The starting design is a nanobody modelled against the eukaryotic dynein light chain roadblock. Both chains are numbered sequentially, not by an antibody scheme.

Target: MAEVEETLKRIQSHKGVIGTMVVNAEGIPIRTTLDNSTTVQYAAVLHQLTVKAKSTVRDIDPQNDLTFLRIRSKKHEIMVAPDKEYLLIAIQNPCE

Starting design: QVQLVESGGGLVQAGGSLRLSCAASGSNVSNYSFGWYRQAPGKQRDFLAVIGSRGSTFYADSVKGRFTISRDNAKNTAYLQMNSLKVEDTAVYYCAAYSVGGELPTYWGQGTQVTVSS

Structure prediction before any mutation:
């Protein structure tokens, strides 16, 4: 609860945040600041990647859990924060 | 291993309504998410709507308020109710299924033609 709210607060206060979305356990977006076509595309691939990342963390150490995933690319940085059944996703400029 | 069969397409006058069905068969299809897409001649395939296994929905802005996605898990069938149809809605409509745990469409139906006349 408090960790989720603090994560959202940090994301919302970060300069260079281009967009945010919330994705449910089914991989369906429920909140977005981006256009809906872009949102569905990002939600689909990021949910799939996060499921694999969660399993990878558990395969290495079964008593561990993924709490945060950061993907930095040439044009963007994508931050994914799992929160219970939801994914909180932010896209931002990498050097802003 | 999953098959999707669309039905319900056809010719309809502008302002009319049409309901598309997508019958899914195969193992464990009740856990899949289903989506509807369309492709007009010479255009890219456009996302319309998606429904999760627990019934949550998400729509393209272009069809919000006119189209409604739903599903019947007992029949493994997804539906697209299309109201207030416009000539611009003329396209081949495709059902898609997303694999369990995945968000990319894994299976596609053959498509059903919807033609909206003025």
């Amino acid at each position: 609860m408090a960790e989720v709210e603090e994560t959202l607060k940090r994301i919302q206060s970060h300069k260079g945040v281009i967009g945010t979305m919330v994705v449910n356990a089914e991989g369906i977006p429920i909140r977005t600041t981006l256009d809906n076509s872009t949102t569905v595309q990002y939600a689909a691939v990021l949910h799939q990647l996060t499921v694999k990342a969660k399993s990878t963390v558990r395969d290495i150490d079964p008593q561990n859990d993924l709490t945060f995933l950061r993907i930095r690319s040439k044009k963007h940085e994508i931050m994914v924060a799992p929160d219970k059944e939801y994914l909180l996703i932010a896209i931002q400029n990498p050097c802003e | 291993q999953v098959q999707l069969v669309e039905s319900g397409g056809g010719l309809v006058q502008a302002g009319g309504s049409l309901r598309l069905s997508c019958a899914a068969s195969g193992s464990n299809v009740s856990n899949y998410s289903f989506g509807w897409y369309r492709q007009a001649p010479g255009k890219q395939r456009d996302f319309l709507a998606v429904i999760g296994s627990r019934g949550s929905t998400f729509y393209a802005d272009s069809v919000k308020g006119r189209f409604t996605i739903s599903r019947d898990n007992a029949k493994n069938t997804a539906y697209l109710q299309m109201n207030s149809l416009k000539v611009e809605d003329t396209a081949v409509y495709y059902c898609a299924a997303y694999s369990v745990g995945g968000e990319l469409p894994t299976y596609w139906g053959q498509g059903t033609q919807v033609t909206v006349s003025s």

The binder's CDR2 lies along a target loop. Ser53, Arg54 and Ser56 hydrogen-bond to target Glu26, Ser56 also bonds to target Asn24, and Val50 rests on target Ile28. Binder Phe58 covers target Pro29, Asn36, Thr39 and Val40. Along the target's helix, binder Tyr59 and Asp61 bond to Asn36, binder Phe47 touches Val40, and CDR3's Leu104 meets Ala44 and Val45.

All structures and outcomes here come from computation, not experiment. Each design is compared with the incumbent, the best so far, initially the starting design.

What happens to binding when the binder carries p.Phe58Ala?

Result: Predicted binding deteriorates. The CDR2 ring spans target Pro29, Asn36, Thr39 and Val40, while the alanine design has no dependable pose. A methyl group is probably too small to cover this patch, so Phe58 stays.

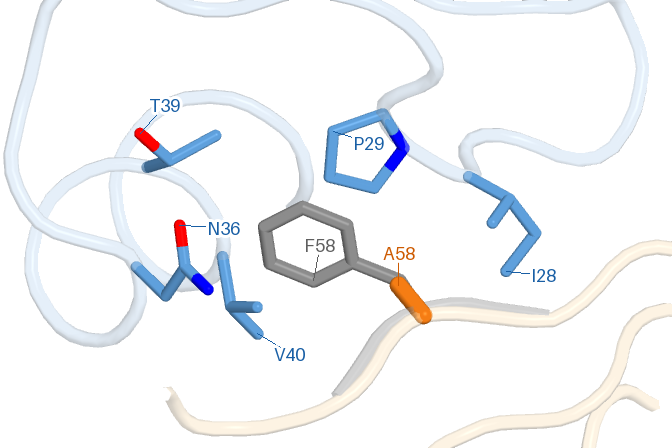
p.Phe58Ala is overlaid on the incumbent's pose near target Pro29, Asn36 and Val40, with the old side chain gray, the new orange and target residues blue. These views use one predicted model apiece and draw its polar contacts as dashes; only those that persist from model to model count as bonds in the text.

Does the p.Arg54Phe+p.Tyr59Phe variant still hold onto the target as well as before?

Result: No, it is predicted to hold far less well. In CDR2, Arg54 leans on target Glu26 and bonds to it through the backbone, as Tyr59 bonds to target Asn36. The variant finds no clear placement. Losing a positive charge beside glutamate may matter, but neither edit is tested alone.

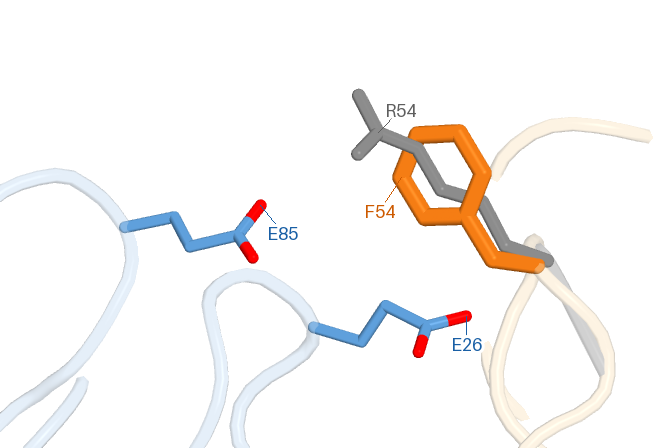
p.Arg54Phe is overlaid on the incumbent's pose beside target Glu26 and Glu85.

With p.Val50Phe+p.Leu104Asn, is binding tightened or loosened?

Result: Greatly loosened, by the look of the model. Val50 and Leu104 make hydrophobic contacts, with target Ile28 and with target Ala44 and Val45 respectively, and the variant's position is uncertain. The ring may crowd the first site, or the polar amide may suit the second poorly.

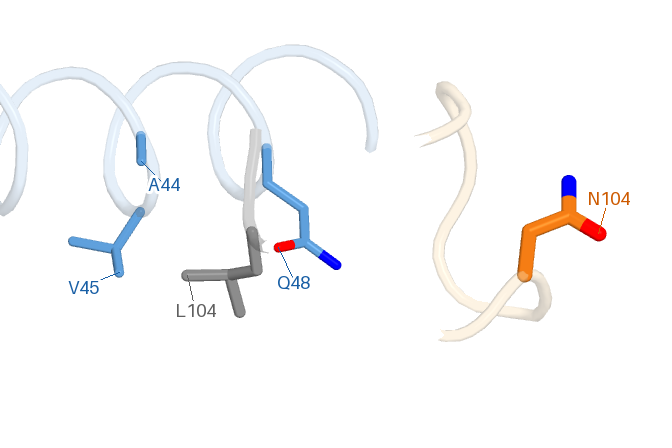
p.Leu104Asn is overlaid on the incumbent's pose near target Ala44, Val45 and Gln48.

Does p.Gly52Tyr+p.Tyr59Leu push affinity up or down?

Result: Sharply down, in the prediction. CDR2's Gly52 only grazes target Glu26 and Ile28, and Tyr59 bonds to target Asn36 through the backbone. No reliable pose emerges. There may be no room for a ring at 52, though the leucine could share the blame.

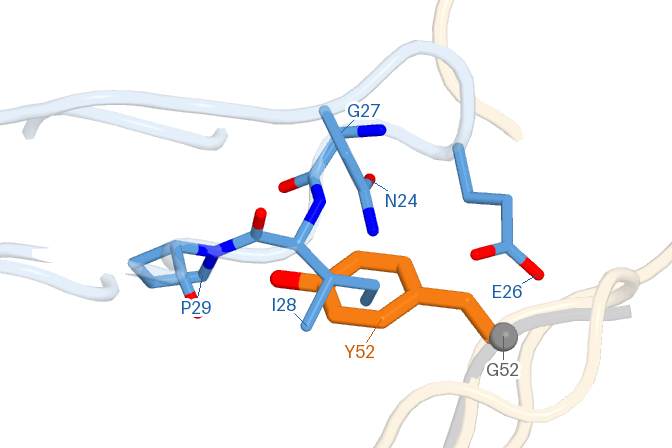
p.Gly52Tyr is overlaid on the incumbent's pose beside target Glu26, Gly27 and Ile28.

Would p.Val100Leu+p.Gly102Pro help or hurt the interaction?

Result: It is predicted to help. In CDR3, Val100 has no consistent contact and Gly102 just brushes target Gln48. The longer Leu100 reaches target Glu26 and His47, while Pro102 settles against target Val51 and Lys52. Added packing and a stiffer loop could both contribute. The pair joins the incumbent.

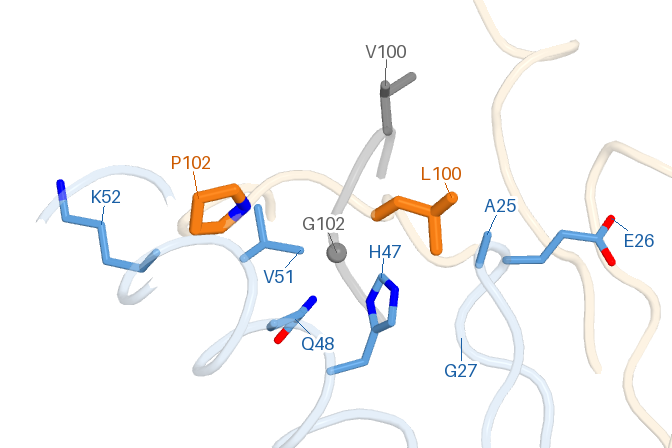
p.Val100Leu+p.Gly102Pro is shown with target Glu26, His47, Val51 and Lys52.

Hypothetically, would p.Gly101Ala make this binder worse or better?

Result: Better, as computed. Both glycine and alanine merely skim target Gln48, so contacts do not explain the gain. Alanine may steady CDR3 by restricting its backbone. The edit is carried forward.

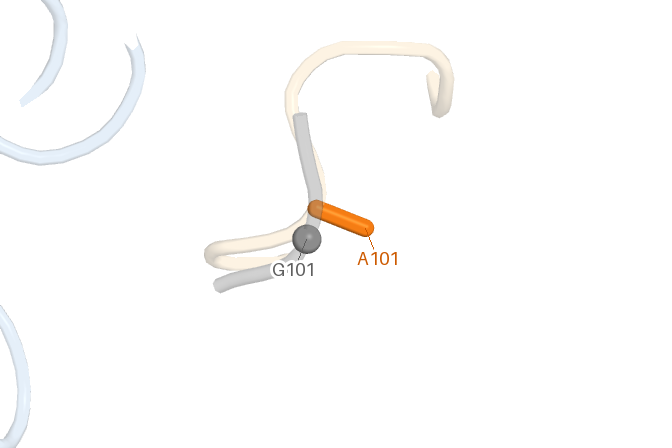
p.Gly101Ala is shown, with no target residue close enough to draw.

What happens to binding when the binder carries p.Ser56Arg+p.Phe58Asn?

Result: Predicted binding deteriorates severely. Ser56 bonds to target Asn24 and Glu26 and touches target Ile28, and Phe58 covers the patch around target Val40. The variant cannot be placed with confidence. Arginine may be too long for the serine's niche, while asparagine gives up the ring's broad surface.

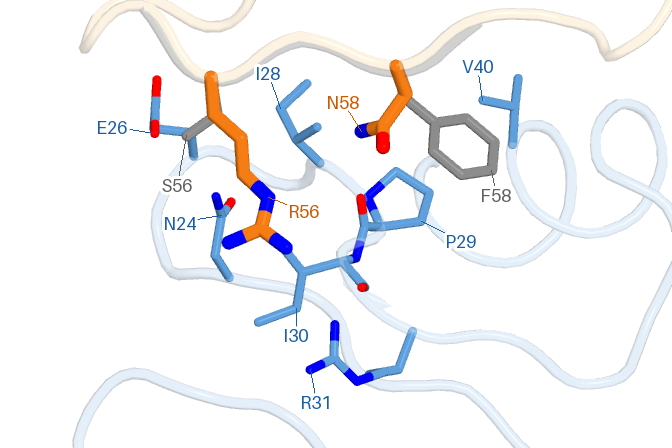
p.Ser56Arg+p.Phe58Asn is overlaid on the incumbent's pose near target Asn24, Glu26, Pro29 and Val40.

Does the p.Tyr98Lys variant hold on as well as before?

Result: Yes, about as well in the model. CDR3's Tyr98 has no lasting contact, whereas lysine lies against target Ala44. Binder Leu100 loses its contact with target Glu26, however, which may offset this. The incumbent stands.

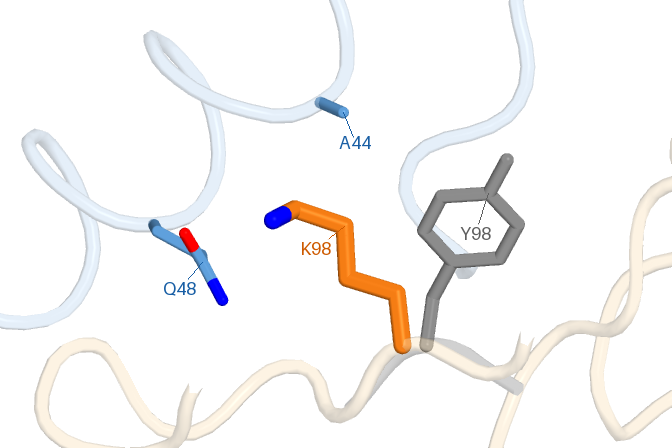
p.Tyr98Lys is shown with target Ala44 and Gln48.

With p.Gly52Arg+p.Arg54Asn, is binding tightened or loosened?

Result: Much loosened, the prediction suggests. Gly52 skirts target Glu26 and Ile28, Arg54 lies on that glutamate, and the variant has no settled pose. Although CDR2's net charge is preserved, bulk at 52 or the shorter side chain at 54 may spoil the fit.

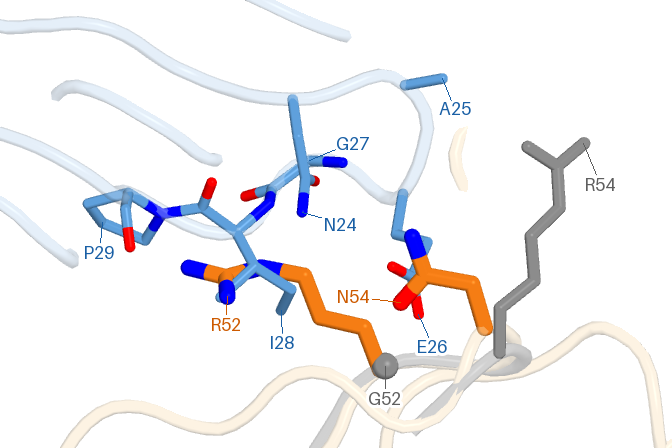
p.Gly52Arg+p.Arg54Asn is overlaid on the incumbent's pose near target Asn24, Glu26 and Ile28.

In your opinion, does p.Ser33Asn+p.Ser53Tyr push affinity up or down?

Result: Up, as modelled. CDR1's Ser33 hardly reaches the target, but Asn33 hydrogen-bonds to the backbone of target Glu26. Tyr53 keeps the serine's backbone bond to that glutamate and also packs against it. Enclosing Glu26 more fully plausibly explains the gain, though the edits cannot be credited separately. Both enter the incumbent.

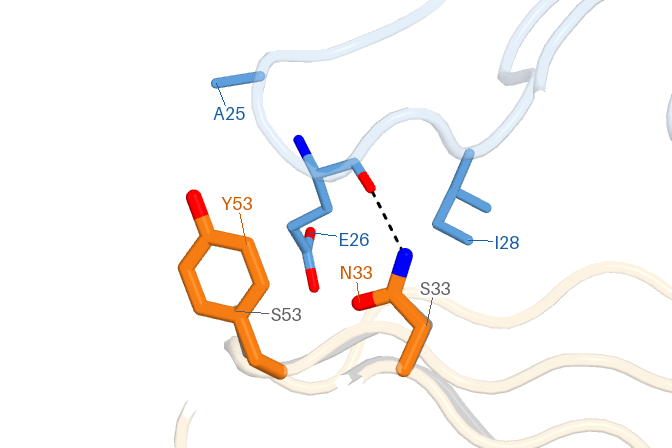
p.Ser33Asn+p.Ser53Tyr is shown with target Ala25, Glu26 and Ile28.

Would p.Gly52Ser+p.Ser56Asp help or hurt the interaction?

Result: It is expected to hurt badly. Gly52 and Ser56 both face target Glu26 and Ile28, with Ser56 bonded to target Asn24 and Glu26. The variant yields no trustworthy pose. Aspartate could repel the glutamate, and even serine may be too large at 52.

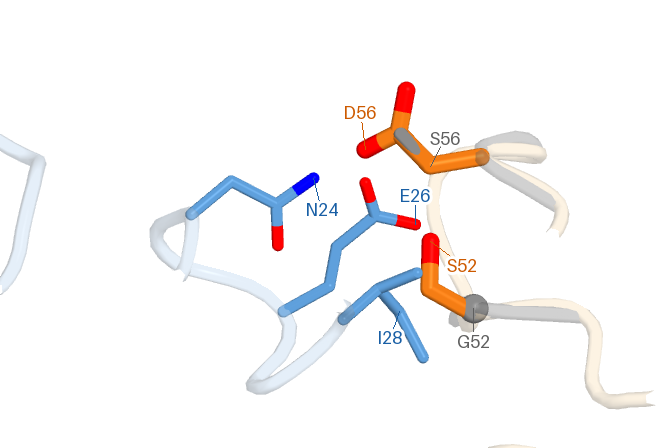
p.Gly52Ser+p.Ser56Asp is overlaid on the incumbent's pose near target Asn24, Glu26 and Ile28.

Would p.Ile51Pro+p.Ser56Ala make this binder worse or better?

Result: Far worse, by prediction, with no firm placement on the target. Ile51 scarcely touches target Ile28, but proline there could distort CDR2. Alanine at 56 lacks the hydroxyl that bonds to target Asn24 and Glu26. Either could be responsible.

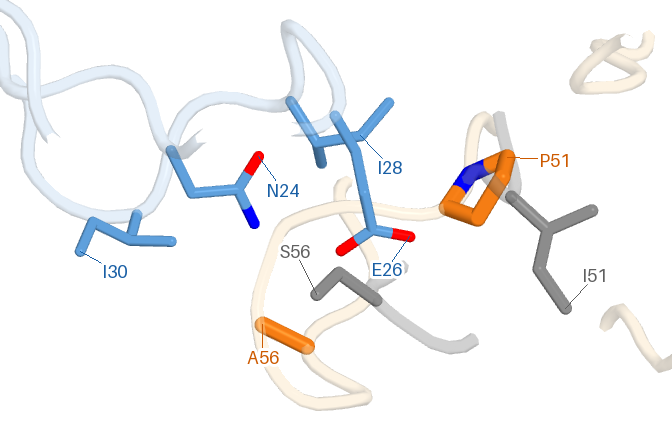
p.Ile51Pro+p.Ser56Ala is overlaid on the incumbent's pose near target Asn24, Glu26 and Ile28.

What happens to binding when the present incumbent carries p.Tyr98Lys?

Result: Predicted binding stays about level. Tyr98 now rests on target Ala44, and lysine does likewise, so either side chain seems able to supply that contact. Binder Ala101 gains a backbone hydrogen bond to target Gln48 without clear benefit. Tyr98 stays.

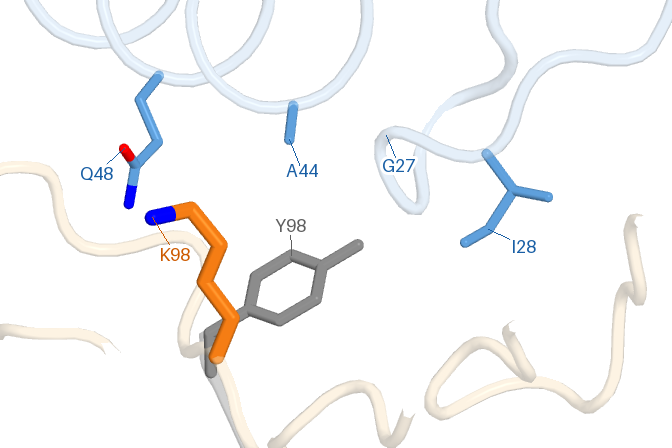
p.Tyr98Lys is shown with target Ile28, Ala44 and Gln48.

Does the p.Tyr53Phe+p.Phe58Asn variant hold on as well as before?

Result: No, it is modelled to hold less well. Phe53 preserves the tyrosine's contacts with target Glu26. Asn58 bonds to target Asn36 and the backbone of target Pro29 and still touches target Val40, but the ring's wider packing is gone. Polar bonds seem a poor substitute here, although the lost hydroxyl at 53 may also count.

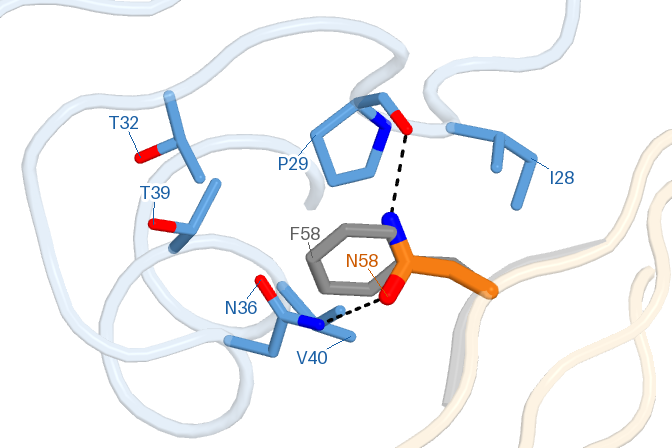
p.Phe58Asn is shown with target Pro29, Asn36, Thr39 and Val40.

With p.Gly52His, is binding tightened or loosened?

Result: Drastically loosened, according to the model. Glycine makes only glancing contact with target Glu26 and Ile28, yet histidine alone leaves the binder without a convincing pose. Glycine probably lets the two loops approach closely or allows a backbone shape CDR2 needs, which fits every replacement tried here.

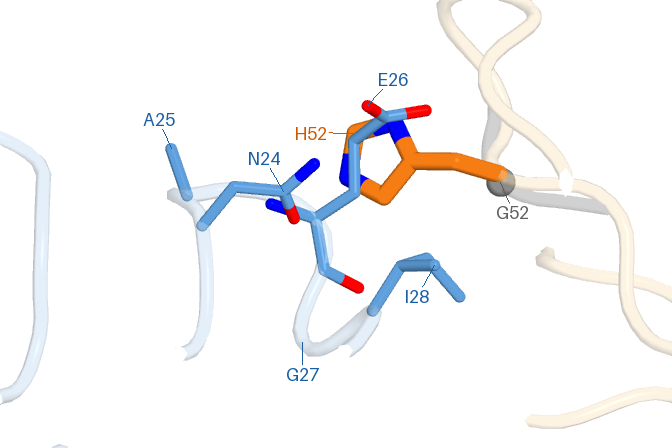
p.Gly52His is overlaid on the incumbent's pose beside target Glu26, Gly27 and Ile28.

Does p.Phe58Pro+p.Leu100Gln push affinity up or down?

Result: Steeply down, as computed, and the pose becomes uncertain. Proline removes the ring spanning target Pro29 to Val40 and may bend the binder's backbone. Glutamine puts a polar group where leucine lies against target Glu26 and His47. Their shares of the loss are unknown.

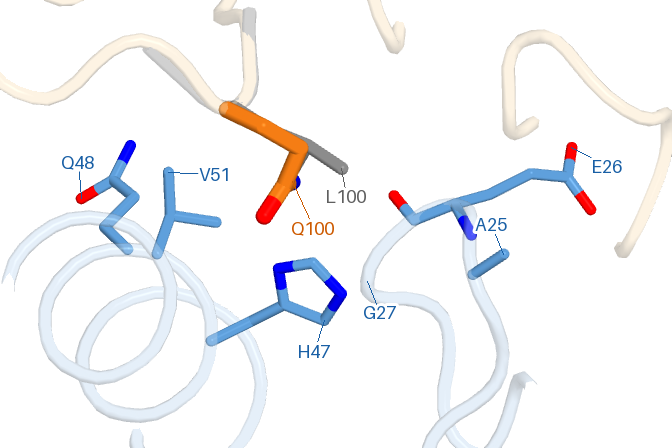
p.Leu100Gln is overlaid on the incumbent's pose near target Glu26, His47 and Val51.

Would p.Gly52His+p.Ser99Leu help or hurt the interaction?

Result: It is predicted to hurt greatly. Gly52 borders target Glu26 and Ile28, CDR3's Ser99 has a backbone bond to target Gln48, and the variant has no clear pose. Histidine alone causes a large drop, so this says little about leucine except that it brings no rescue.

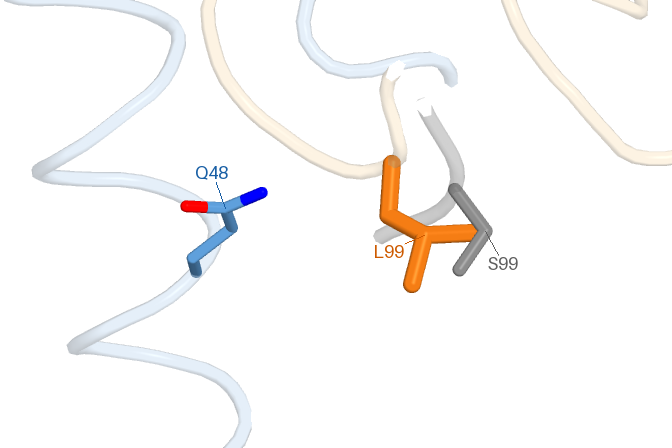
p.Ser99Leu is overlaid on the incumbent's pose beside target Gln48.

The best design overall carries p.Ser33Asn+p.Ser53Tyr+p.Val100Leu+p.Gly101Ala+p.Gly102Pro. It is predicted to bind far better than the starting design, with a confidently modelled interface.

Final design: QVQLVESGGGLVQAGGSLRLSCAASGSNVSNYNFGWYRQAPGKQRDFLAVIGYRGSTFYADSVKGRFTISRDNAKNTAYLQMNSLKVEDTAVYYCAAYSLAPELPTYWGQGTQVTVSS

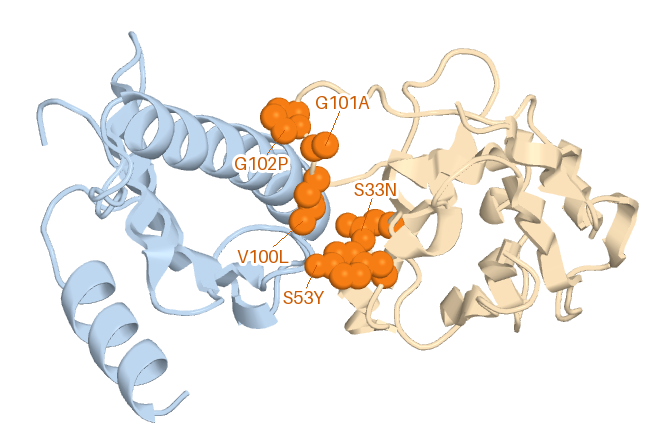
The final complex is shown with the target pale blue, the binder pale orange and side chains that differ from the start as orange spheres.

The predictions favor a binder that wraps closely around target Glu26. That means asparagine at 33 paired with tyrosine at 53, backbone hydrogen bonds from positions 53 to 56, and a small hydroxyl at 56 that also reaches target Asn24. Arg54 and Val50 are best retained, though they are only changed alongside other residues. The patch formed by target Pro29, Asn36, Thr39 and Val40 appears to want a broad aromatic side chain at binder position 58.

Toward target His47, Gln48 and Lys52, the predictions favor a CDR3 with Leu100, Ala101 and Pro102, probably for packing and rigidity, while position 98 accepts tyrosine or lysine. They argue against any side chain at 52, a small or polar replacement for Phe58 and, on the evidence of paired edits only, charge or loss of the hydroxyl at 56 and proline in CDR2.